# Designing a nanobody against a DUF5753 domain

An aspartate on one of the target's loops is the most distinctive residue of this site. In the starting design, the nanobody's framework meets it with a salt bridge, an aromatic ring and a backbone hydrogen bond. The target is a DUF5753 domain-containing protein from Streptosporangiaceae, possibly represented here by a single domain. All structures and binding outcomes below come from computation, not experiment.

Target sequence: MSICAHRLACEEETRHQRLAMLRHALQQQGHPSTLVRHRHGRWSLKSGGQTVYCGGADGVYAYITQHGLILVPADDDNLAHAVQRLIDGHLR

Starting nanobody (VHH): QVQLVESGGGSVQAGGSLRLSCAASGSISSNDVLGWFRQAPGKEREGVAALSQSVDSTYYANSVKGRFTVSLDNAKNTVYLQMNSLKPEDTALYYCAAISFFIYGGYYSGENIYWGQGTQVTVSA

The two are predicted to dock like this:
Amino acid sequence: MSICAHRLACEEETRHQRLAMLRHALQQQGHPSTLVRHRHGRWSLKSGGQTVYCGGADGVYAYITQHGLILVPADDDNLAHAVQRLIDGHLR
Amino acid sequence: QVQLVESGGGSVQAGGSLRLSCAASGSISSNDVLGWFRQAPGKEREGVAALSQSVDSTYYANSVKGRFTVSLDNAKNTVYLQMNSLKPEDTALYYCAAISFFIYGGYYSGENIYWGQGTQVTVSA
């Protein structure tokens, strides 16, 4: 039996897990980061002065920054690419 | 304000190939995520493949990795899904989608998903 009682709650938990994946990858590269839960249940990841969100639905998700879109699919295969873009300082 | 029209669906035997097309009328932003989703009878819609043009990056569901390829032809404003080594489990209504994300004042506030009407793919054993 699924513990997700509502489709929107399941999607938000998935987005949270995708940000947690990114946080773990950043920590493995020695870059501190913090998951932040907002009042509406939405999560963000703060790292190096950047705020990253996860958007999307139905199995297709992307990491998105507060100043522009890092449109890397939010999955295991793209974590290294997402970390590289955040660390490279393209946004300084 | 973008309309998406899928084509290329049909019936094939297991092991066969199909190429789906998704023609867009109107502008697709380079910051949009372009994707393919599918829904089989009695199942929830699932993402199959997607691409992000702005970072030259693709996503594939584990069930289709190595068999399906998503691509974009900017000159034709058309997204493709090449489906090889098809299995009966790939039988579904396939939808193209364009996903636009909204950022206001540094805050992500949601997305718009523009859906096509779908094209049927049926794979016989």

Numbering runs sequentially along each chain, without an antibody scheme. The aspartate is target D58, held by binder R45, F37 and G47. Nearby, CDR2 lies over target V60, L71 and P73, while CDR3 covers target Y53, G55, A62 and I64. Each mutant of the binder is built from and compared with the current lead, the best design so far, and its mutations carry forward only if it takes the lead.

## The CDR2 and CDR3 contact surfaces

The first mutant combines S57D, Y107A and Y108F, and the modelled interaction gets weaker. Binder position 57 trades a hydrogen bond to target N78 for a salt bridge with target R85. F108 keeps the tyrosine's contacts, and position 107 only grazes target Y53 before and after. CDR2 loses packing against target V60 and L71, which may outweigh the new charge pair, but no single mutation can be blamed.

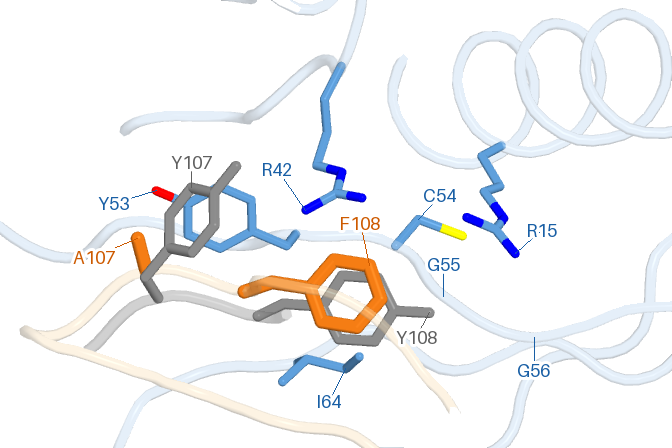
Y108F and Y107A near target R42, Y53, G55 and I64, with old side chains in gray, new ones in orange and target residues in blue. The close-ups each come from a single predicted structure, whose polar contacts are dashed; the text goes by what most predictions agree on, which may be fewer bonds.

S52P, in CDR2, gives a predicted gain and becomes the current lead. The serine lay against target L71, whereas the proline rests on target I70 and P73. Its nonpolar ring plausibly suits these neighbors and may also stiffen the loop. Binder S57 picks up packing with target V72 and a hydrogen bond to target H81.

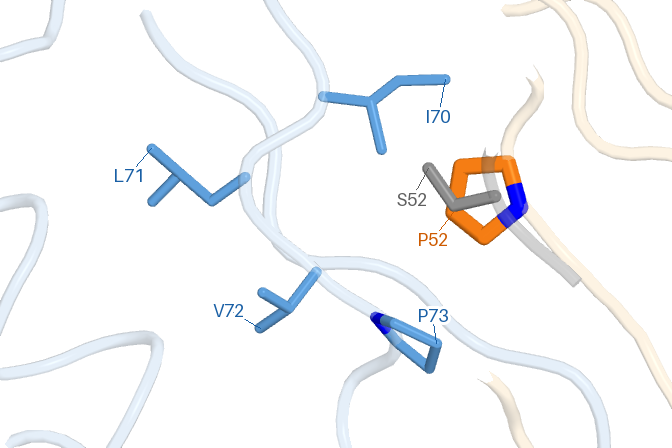
S52P beside target I70, L71, V72 and P73.

Together, D32S, Y59M and F101Y are expected to enhance affinity, and all three carry forward. Binder M59 keeps contact with target P73 but gives up the tyrosine's hydrogen bond and wider packing. Y101 covers target G55, A62, I64 and I70 much as the phenylalanine did. In CDR1, position 32 sheds a charge while still only skimming target I70, and its neighbor V33 now packs there. This mutant alone cannot apportion the credit.

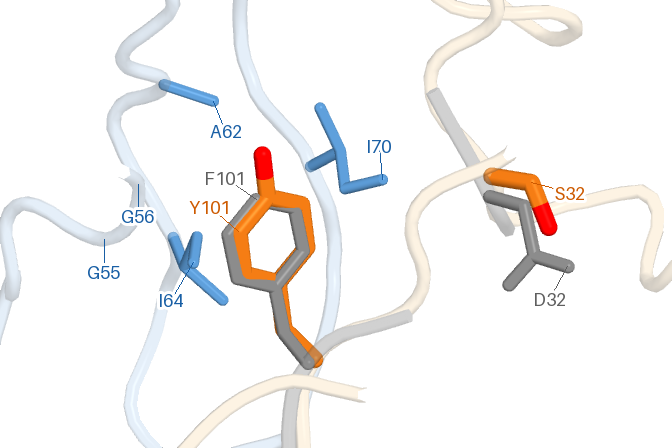
F101Y and D32S with target G55, G56, A62, I64 and I70.

## Around target G68 to I70

V55F with Y107R brings a large predicted loss. In CDR2, the phenylalanine presses on target L69 and R85, where the valine made only glancing contacts. In CDR3, the arginine gives up the tyrosine's packing on target H38, R42 and Y53. Binder N31, which in the current lead hydrogen-bonds to the backbone of target G68 and I70, loses that hold. The added bulk at 55 may displace CDR1, though the arginine could also contribute.

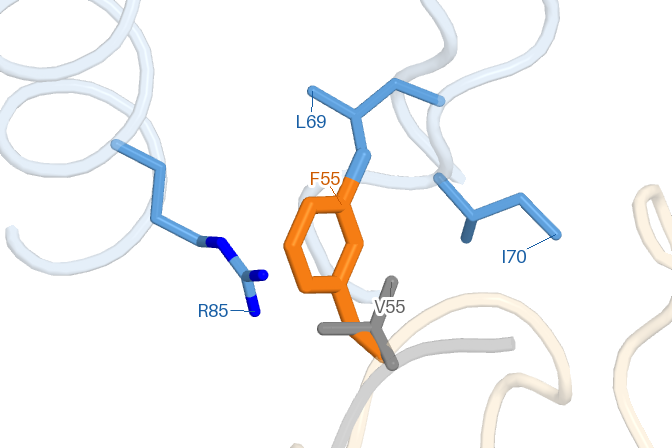
V55F near target L69, I70 and R85, with the old binder laid onto the new pose.

With N31L, Y101S and S109E, the modelled interaction gets much weaker and the binder adopts a different pose. Leucine lacks the amide that let binder N31 bond to the target backbone, and it finds no stable contact. S101 reaches target G68 but leaves the patch of G55, A62, I64 and I70 that the ring covered. Position 109 stays marginal to target R42, so the glutamate gains no salt bridge.

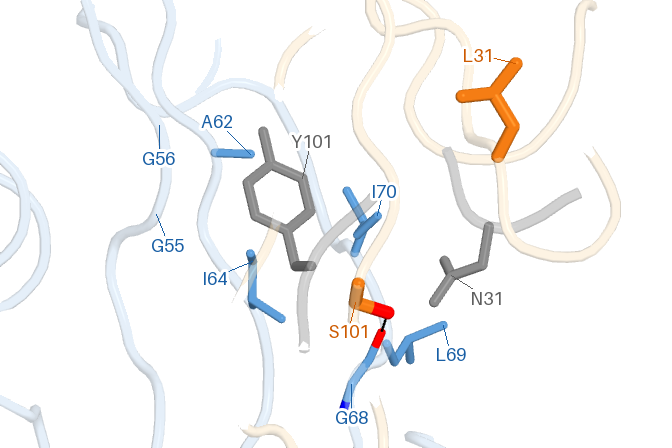
Y101S and N31L with target G55, A62, I64, G68 and I70.

S32D restores the original aspartate and is expected to reduce affinity sharply. Neither side chain does more than brush target I70, yet binder N31 loses its hydrogen bonds to target G68 and I70 and its packing on I70. The effect therefore seems indirect: a charge here may unsettle CDR1 next to a hydrophobic surface. This single reversal supports a real contribution from the earlier D32S.

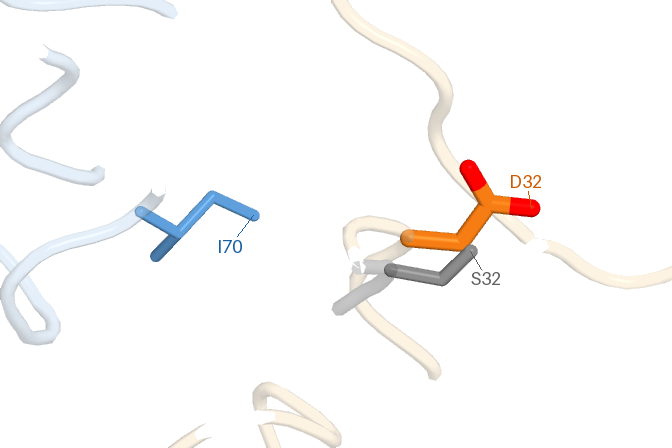
S32D beside target I70.

## CDR3 along target R42 and Y53

Pairing V55S with Y108P produces a large predicted loss, with no reliable binding arrangement. Binder V55 had only light contacts, but Y108 lay against target R42, Y53 and G55 and hydrogen-bonded to R42 through the backbone. Proline removes the aromatic ring and constrains the main chain, making it the likelier cause, although it is not tested alone.

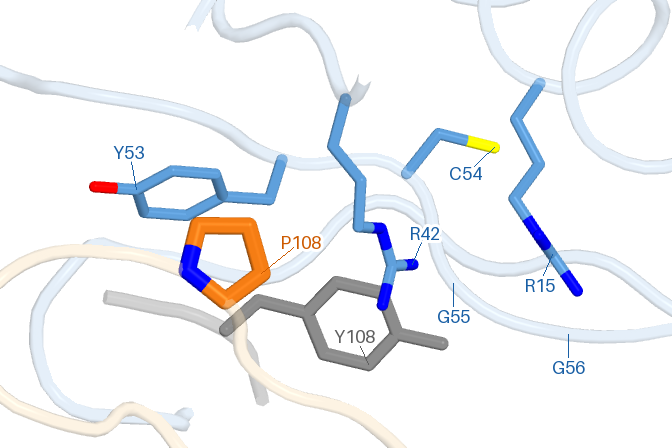
Y108P with target R15, R42, Y53, G55 and G56.

G106N and G110L, both in CDR3, make the modelled interaction far weaker, and the binder's placement becomes uncertain. Binder G106 made a backbone hydrogen bond with target Y53, while G110 sat at the edge of target R42. Glycine allows turns and close approaches that other residues resist, so one or both may be needed to shape the loop.

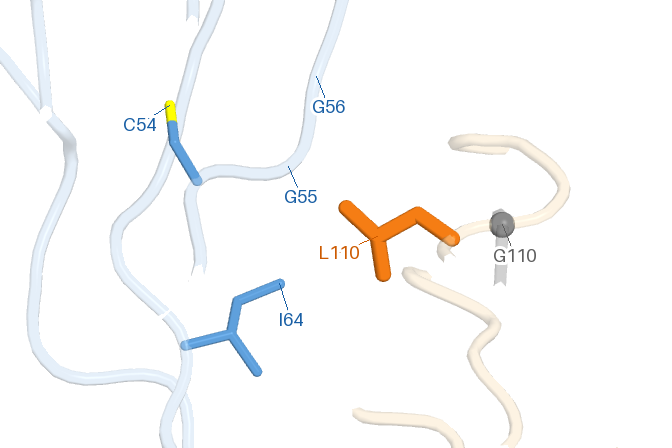
G110L near target C54, G55, G56 and I64.

Y107E leaves predicted affinity about the same, and the current lead stays. The glutamate still touches target Y53 but drops the tyrosine's contacts with target H38 and R42, forming no salt bridge in return. That packing appears dispensable, which suggests that the earlier mutations at 107 were not the main problem in their mutants.

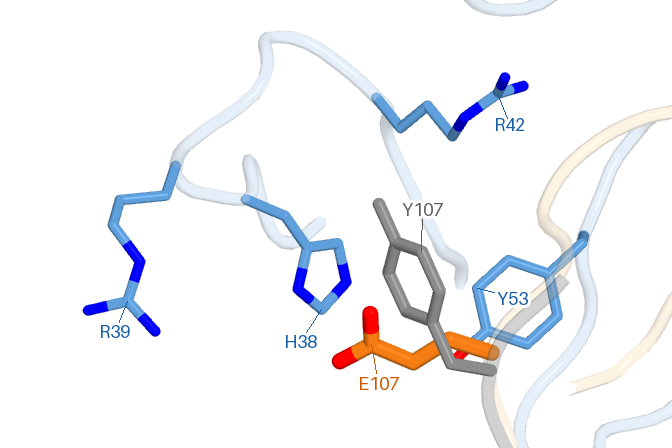
Y107E with target H38, R39, R42 and Y53.

For Y101H plus Y108L, the result is a large predicted loss and no dependable pose. Histidine is smaller and more polar than the tyrosine that covered target G55, A62, I64 and I70. Leucine is hydrophobic but lacks the flat face that Y108 laid on target R42 and Y53. Either change could undermine CDR3.

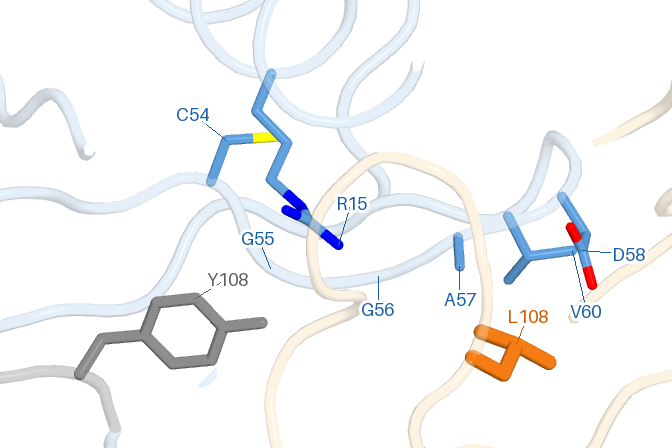
Y108L near target R15, G55, G56 and D58, with the mutant laid onto the earlier design's pose.

## CDR2 over target Y61, A62 and P73

P52F is expected to reduce affinity. The ring keeps the proline's contacts with target I70 and P73 and adds target V60, A62 and V72. However, binder N31 loses its hydrogen bond to target I70, binder V33 leaves that residue, and binder S57 loses target H81. Extra packing seems to come at the expense of the neighbors' fit.

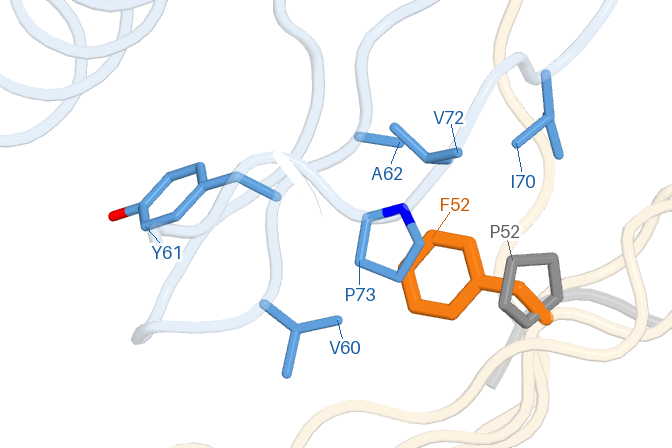
P52F among target V60, Y61, A62, I70, V72 and P73.

The modelled interaction gets much weaker with N31G, P52G and Y107L. G31 cannot make the asparagine's side-chain hydrogen bonds to target G68 and I70, and G52 has no lasting contact where proline met target I70 and P73. L107 only skims target Y53. Since position 107 tolerated glutamate, the glycines are the likelier culprits, removing contacts and probably loosening their loops.

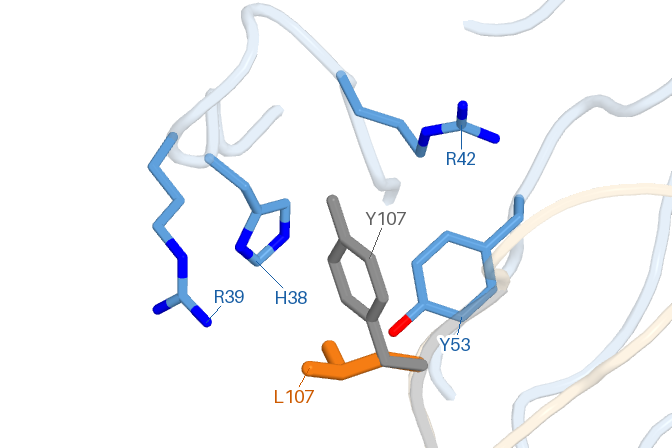
Y107L with target H38, R39, R42 and Y53.

Combining P52Y and T58V yields a predicted loss. Binder Y52 packs on target Y61, A62 and P73 and hydrogen-bonds to the Y61 backbone, which phenylalanine did not do. Binder position 58 loses its backbone hydrogen bond with target N78, and the same N31, V33 and S57 contacts disappear as with P52F. The new bond evidently does not compensate in this combination.

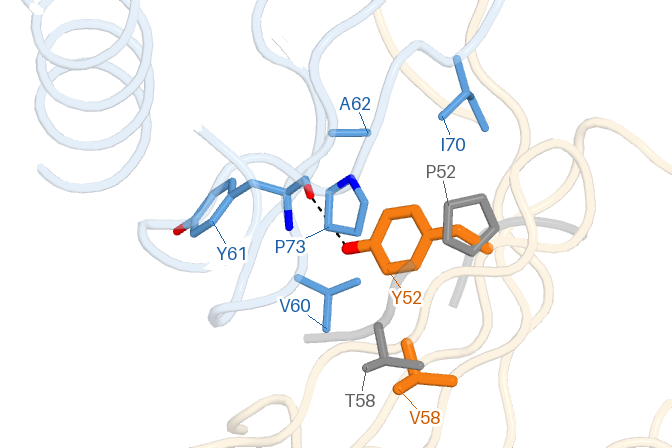
P52Y and T58V with target V60, Y61, A62, I70 and P73.

P52Y with I103S makes the modelled interaction stronger, and this mutant becomes the current lead. Y52 makes the same contacts as in the previous mutant. In CDR3, isoleucine's packing on target Q66 and G68 gives way to a hydrogen bond from S103 to the backbone of target H67. Binder Y101 gains hydrogen bonding to the backbone at target G55, and binder N31 adds packing on target L69.

The link to target N78 is lost here too, so it is unlikely to explain the previous result by itself. The comparison points to I103S, to keeping T58, or to both. It does not show that P52Y helps alone.

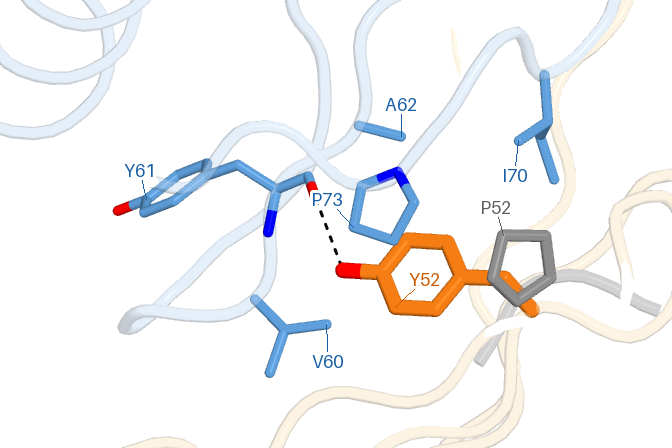
P52Y beside target V60, Y61, A62, I70 and P73.

Y52H and Y101H together are expected to reduce affinity greatly, and the model cannot place the binder with confidence. Each tyrosine combined packing with hydrogen bonding to target backbone, Y52 at target Y61 and Y101 at target G55 and G56. Histidine can form hydrogen bonds, but it is probably too short and polar to do the same job at one or both positions.

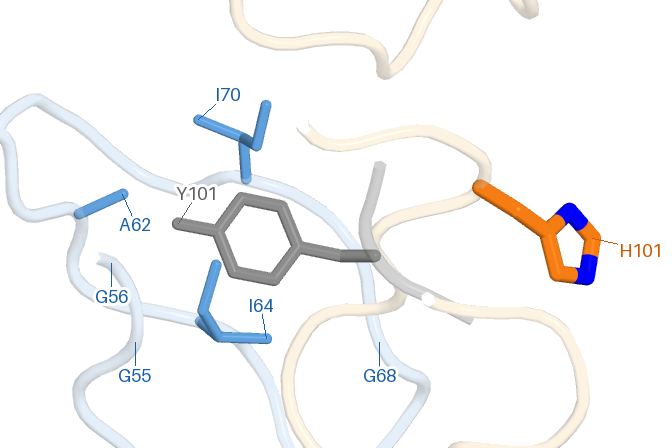
Y101H near target G55, G56, A62, I64 and I70, with the mutant laid onto the earlier design's pose.

A large predicted loss follows from Y52V, I99V and S103H. Binder V52 packs on target I70, V72 and P73 but has no bond to target Y61, and position 99 remains peripheral. H103 still bonds to the backbone of target H67 while adding contact with Q66 and H67. Several older CDR1 and CDR2 contacts return, but binder Y101 loses its hydrogen bonds to target G55 and G56, which may matter more.

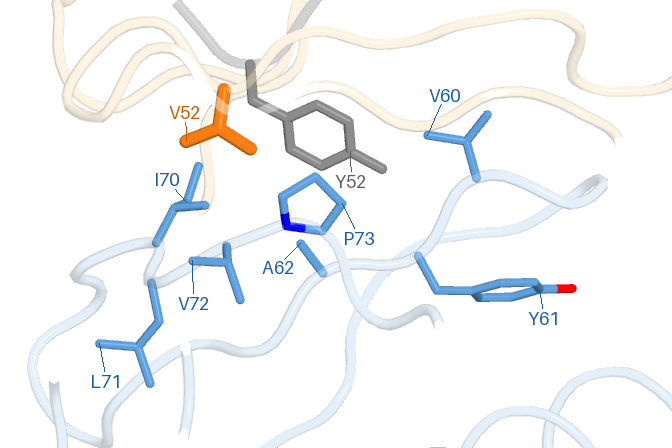
Y52V with target V60, Y61, A62, I70, V72 and P73.

## CDR3 between target G55 and H67

Under S32H, S103P and Y108F, the modelled interaction gets far weaker. P103 leaves target H67 for target R42, Y53, I64 and Q66, the area that binder Y108 occupied, and F108 has no consistent contact. H32 is also clear of the target, and binder Y101 again loses its hydrogen bonds. Phenylalanine preserved the contacts at 108 in the first mutant, so reshaping of CDR3 by the proline is a plausible cause.

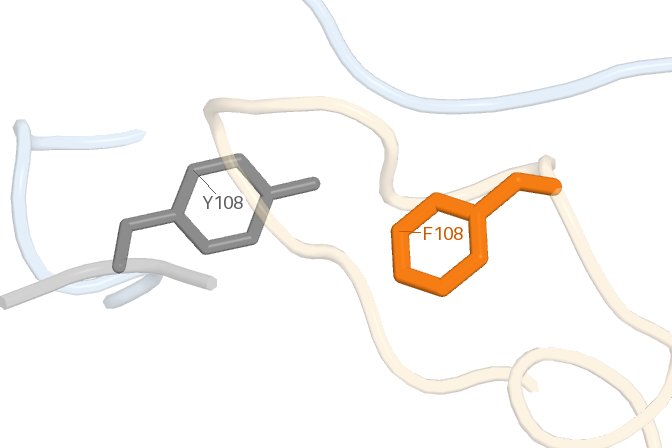
Y108F with the old binder laid onto the new pose and no target residue close enough to draw.

The mutant carrying S32D, Y52F and Y101F shows a predicted loss and a shifted pose. Without its hydroxyl, binder F52 still packs but no longer bonds to target Y61. F101 leaves its patch and only grazes target G68. D32 makes no stable contact, and binder N31 loses its hydrogen bonds, as with S32D alone. That mutation prevents a clean test of either hydroxyl.

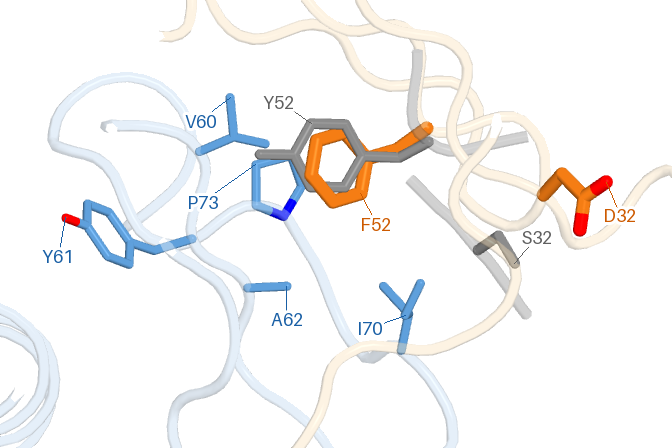
Y52F and S32D with target V60, Y61, A62, I70 and P73.

S103V is expected to reduce affinity severely. Valine packs on target Q66, H67 and G68 but cannot replace the serine's hydrogen bond to the H67 backbone. Binder G106 switches from target H67 back to Y53, Y108 regains its older bond with target R42, and Y101 loses its bonds to target G55 and G56. Serine thus seems to support a CDR3 arrangement that the branched, nonpolar valine does not.

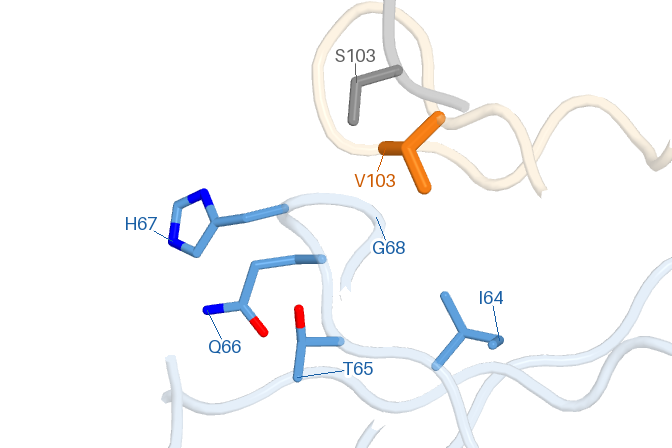
S103V beside target I64, T65, Q66, H67 and G68.

## The resulting complex

The best design is the P52Y and I103S mutant, which differs from the start by D32S, S52Y, Y59M, F101Y and I103S. Its predicted gain over the start is large, and its interface is modelled with confidence.

Final sequence: QVQLVESGGGSVQAGGSLRLSCAASGSISSNSVLGWFRQAPGKEREGVAALYQSVDSTMYANSVKGRFTVSLDNAKNTVYLQMNSLKPEDTALYYCAAISYFSYGGYYSGENIYWGQGTQVTVSA

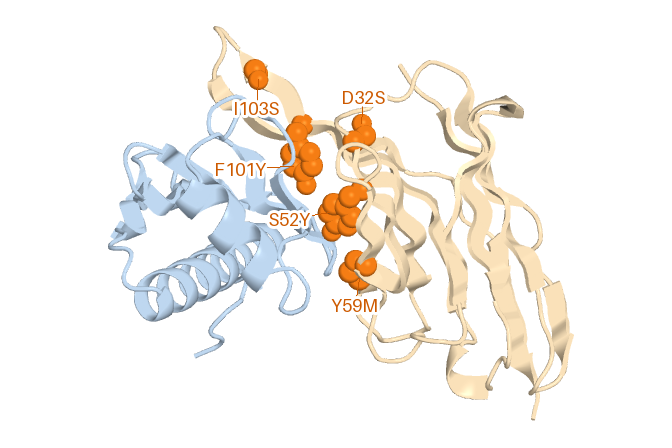
The whole final complex, with the target in pale blue, the binder in pale orange and side chains that differ from the start as orange spheres.

## What the target wants from a binder

The predictions favor a binder that covers the hydrophobic patch at target A62, I64, I70 and P73 while hydrogen-bonding to the exposed backbone around it. Tyrosines at binder positions 52 and 101 do both, and Y108 lies across target R42, Y53 and I64. These rings are supported mostly by combined mutants, and Y52 is favored only alongside S103 and T58.

The clearest single-mutation evidence favors small, uncharged polar residues at two binder positions. S103 bonds to target H67, and S32 appears to help N31 hold the backbone of target G68 and I70. Binder position 107 seems more permissive. The salt bridges from binder R45, K65 and E111 to target D58, D77 and R15 are present in both the starting and final designs, although no mutation tests them.

The predictions disfavor aspartate at binder position 32, valine at 103 and phenylalanine at 52. With less certainty, they also argue against replacing N31, shrinking the rings at 101 and 108, putting proline at 103 or 108, or replacing G106 and G110 together. Added packing is not favored when it costs neighboring residues their hydrogen bonds to the target backbone.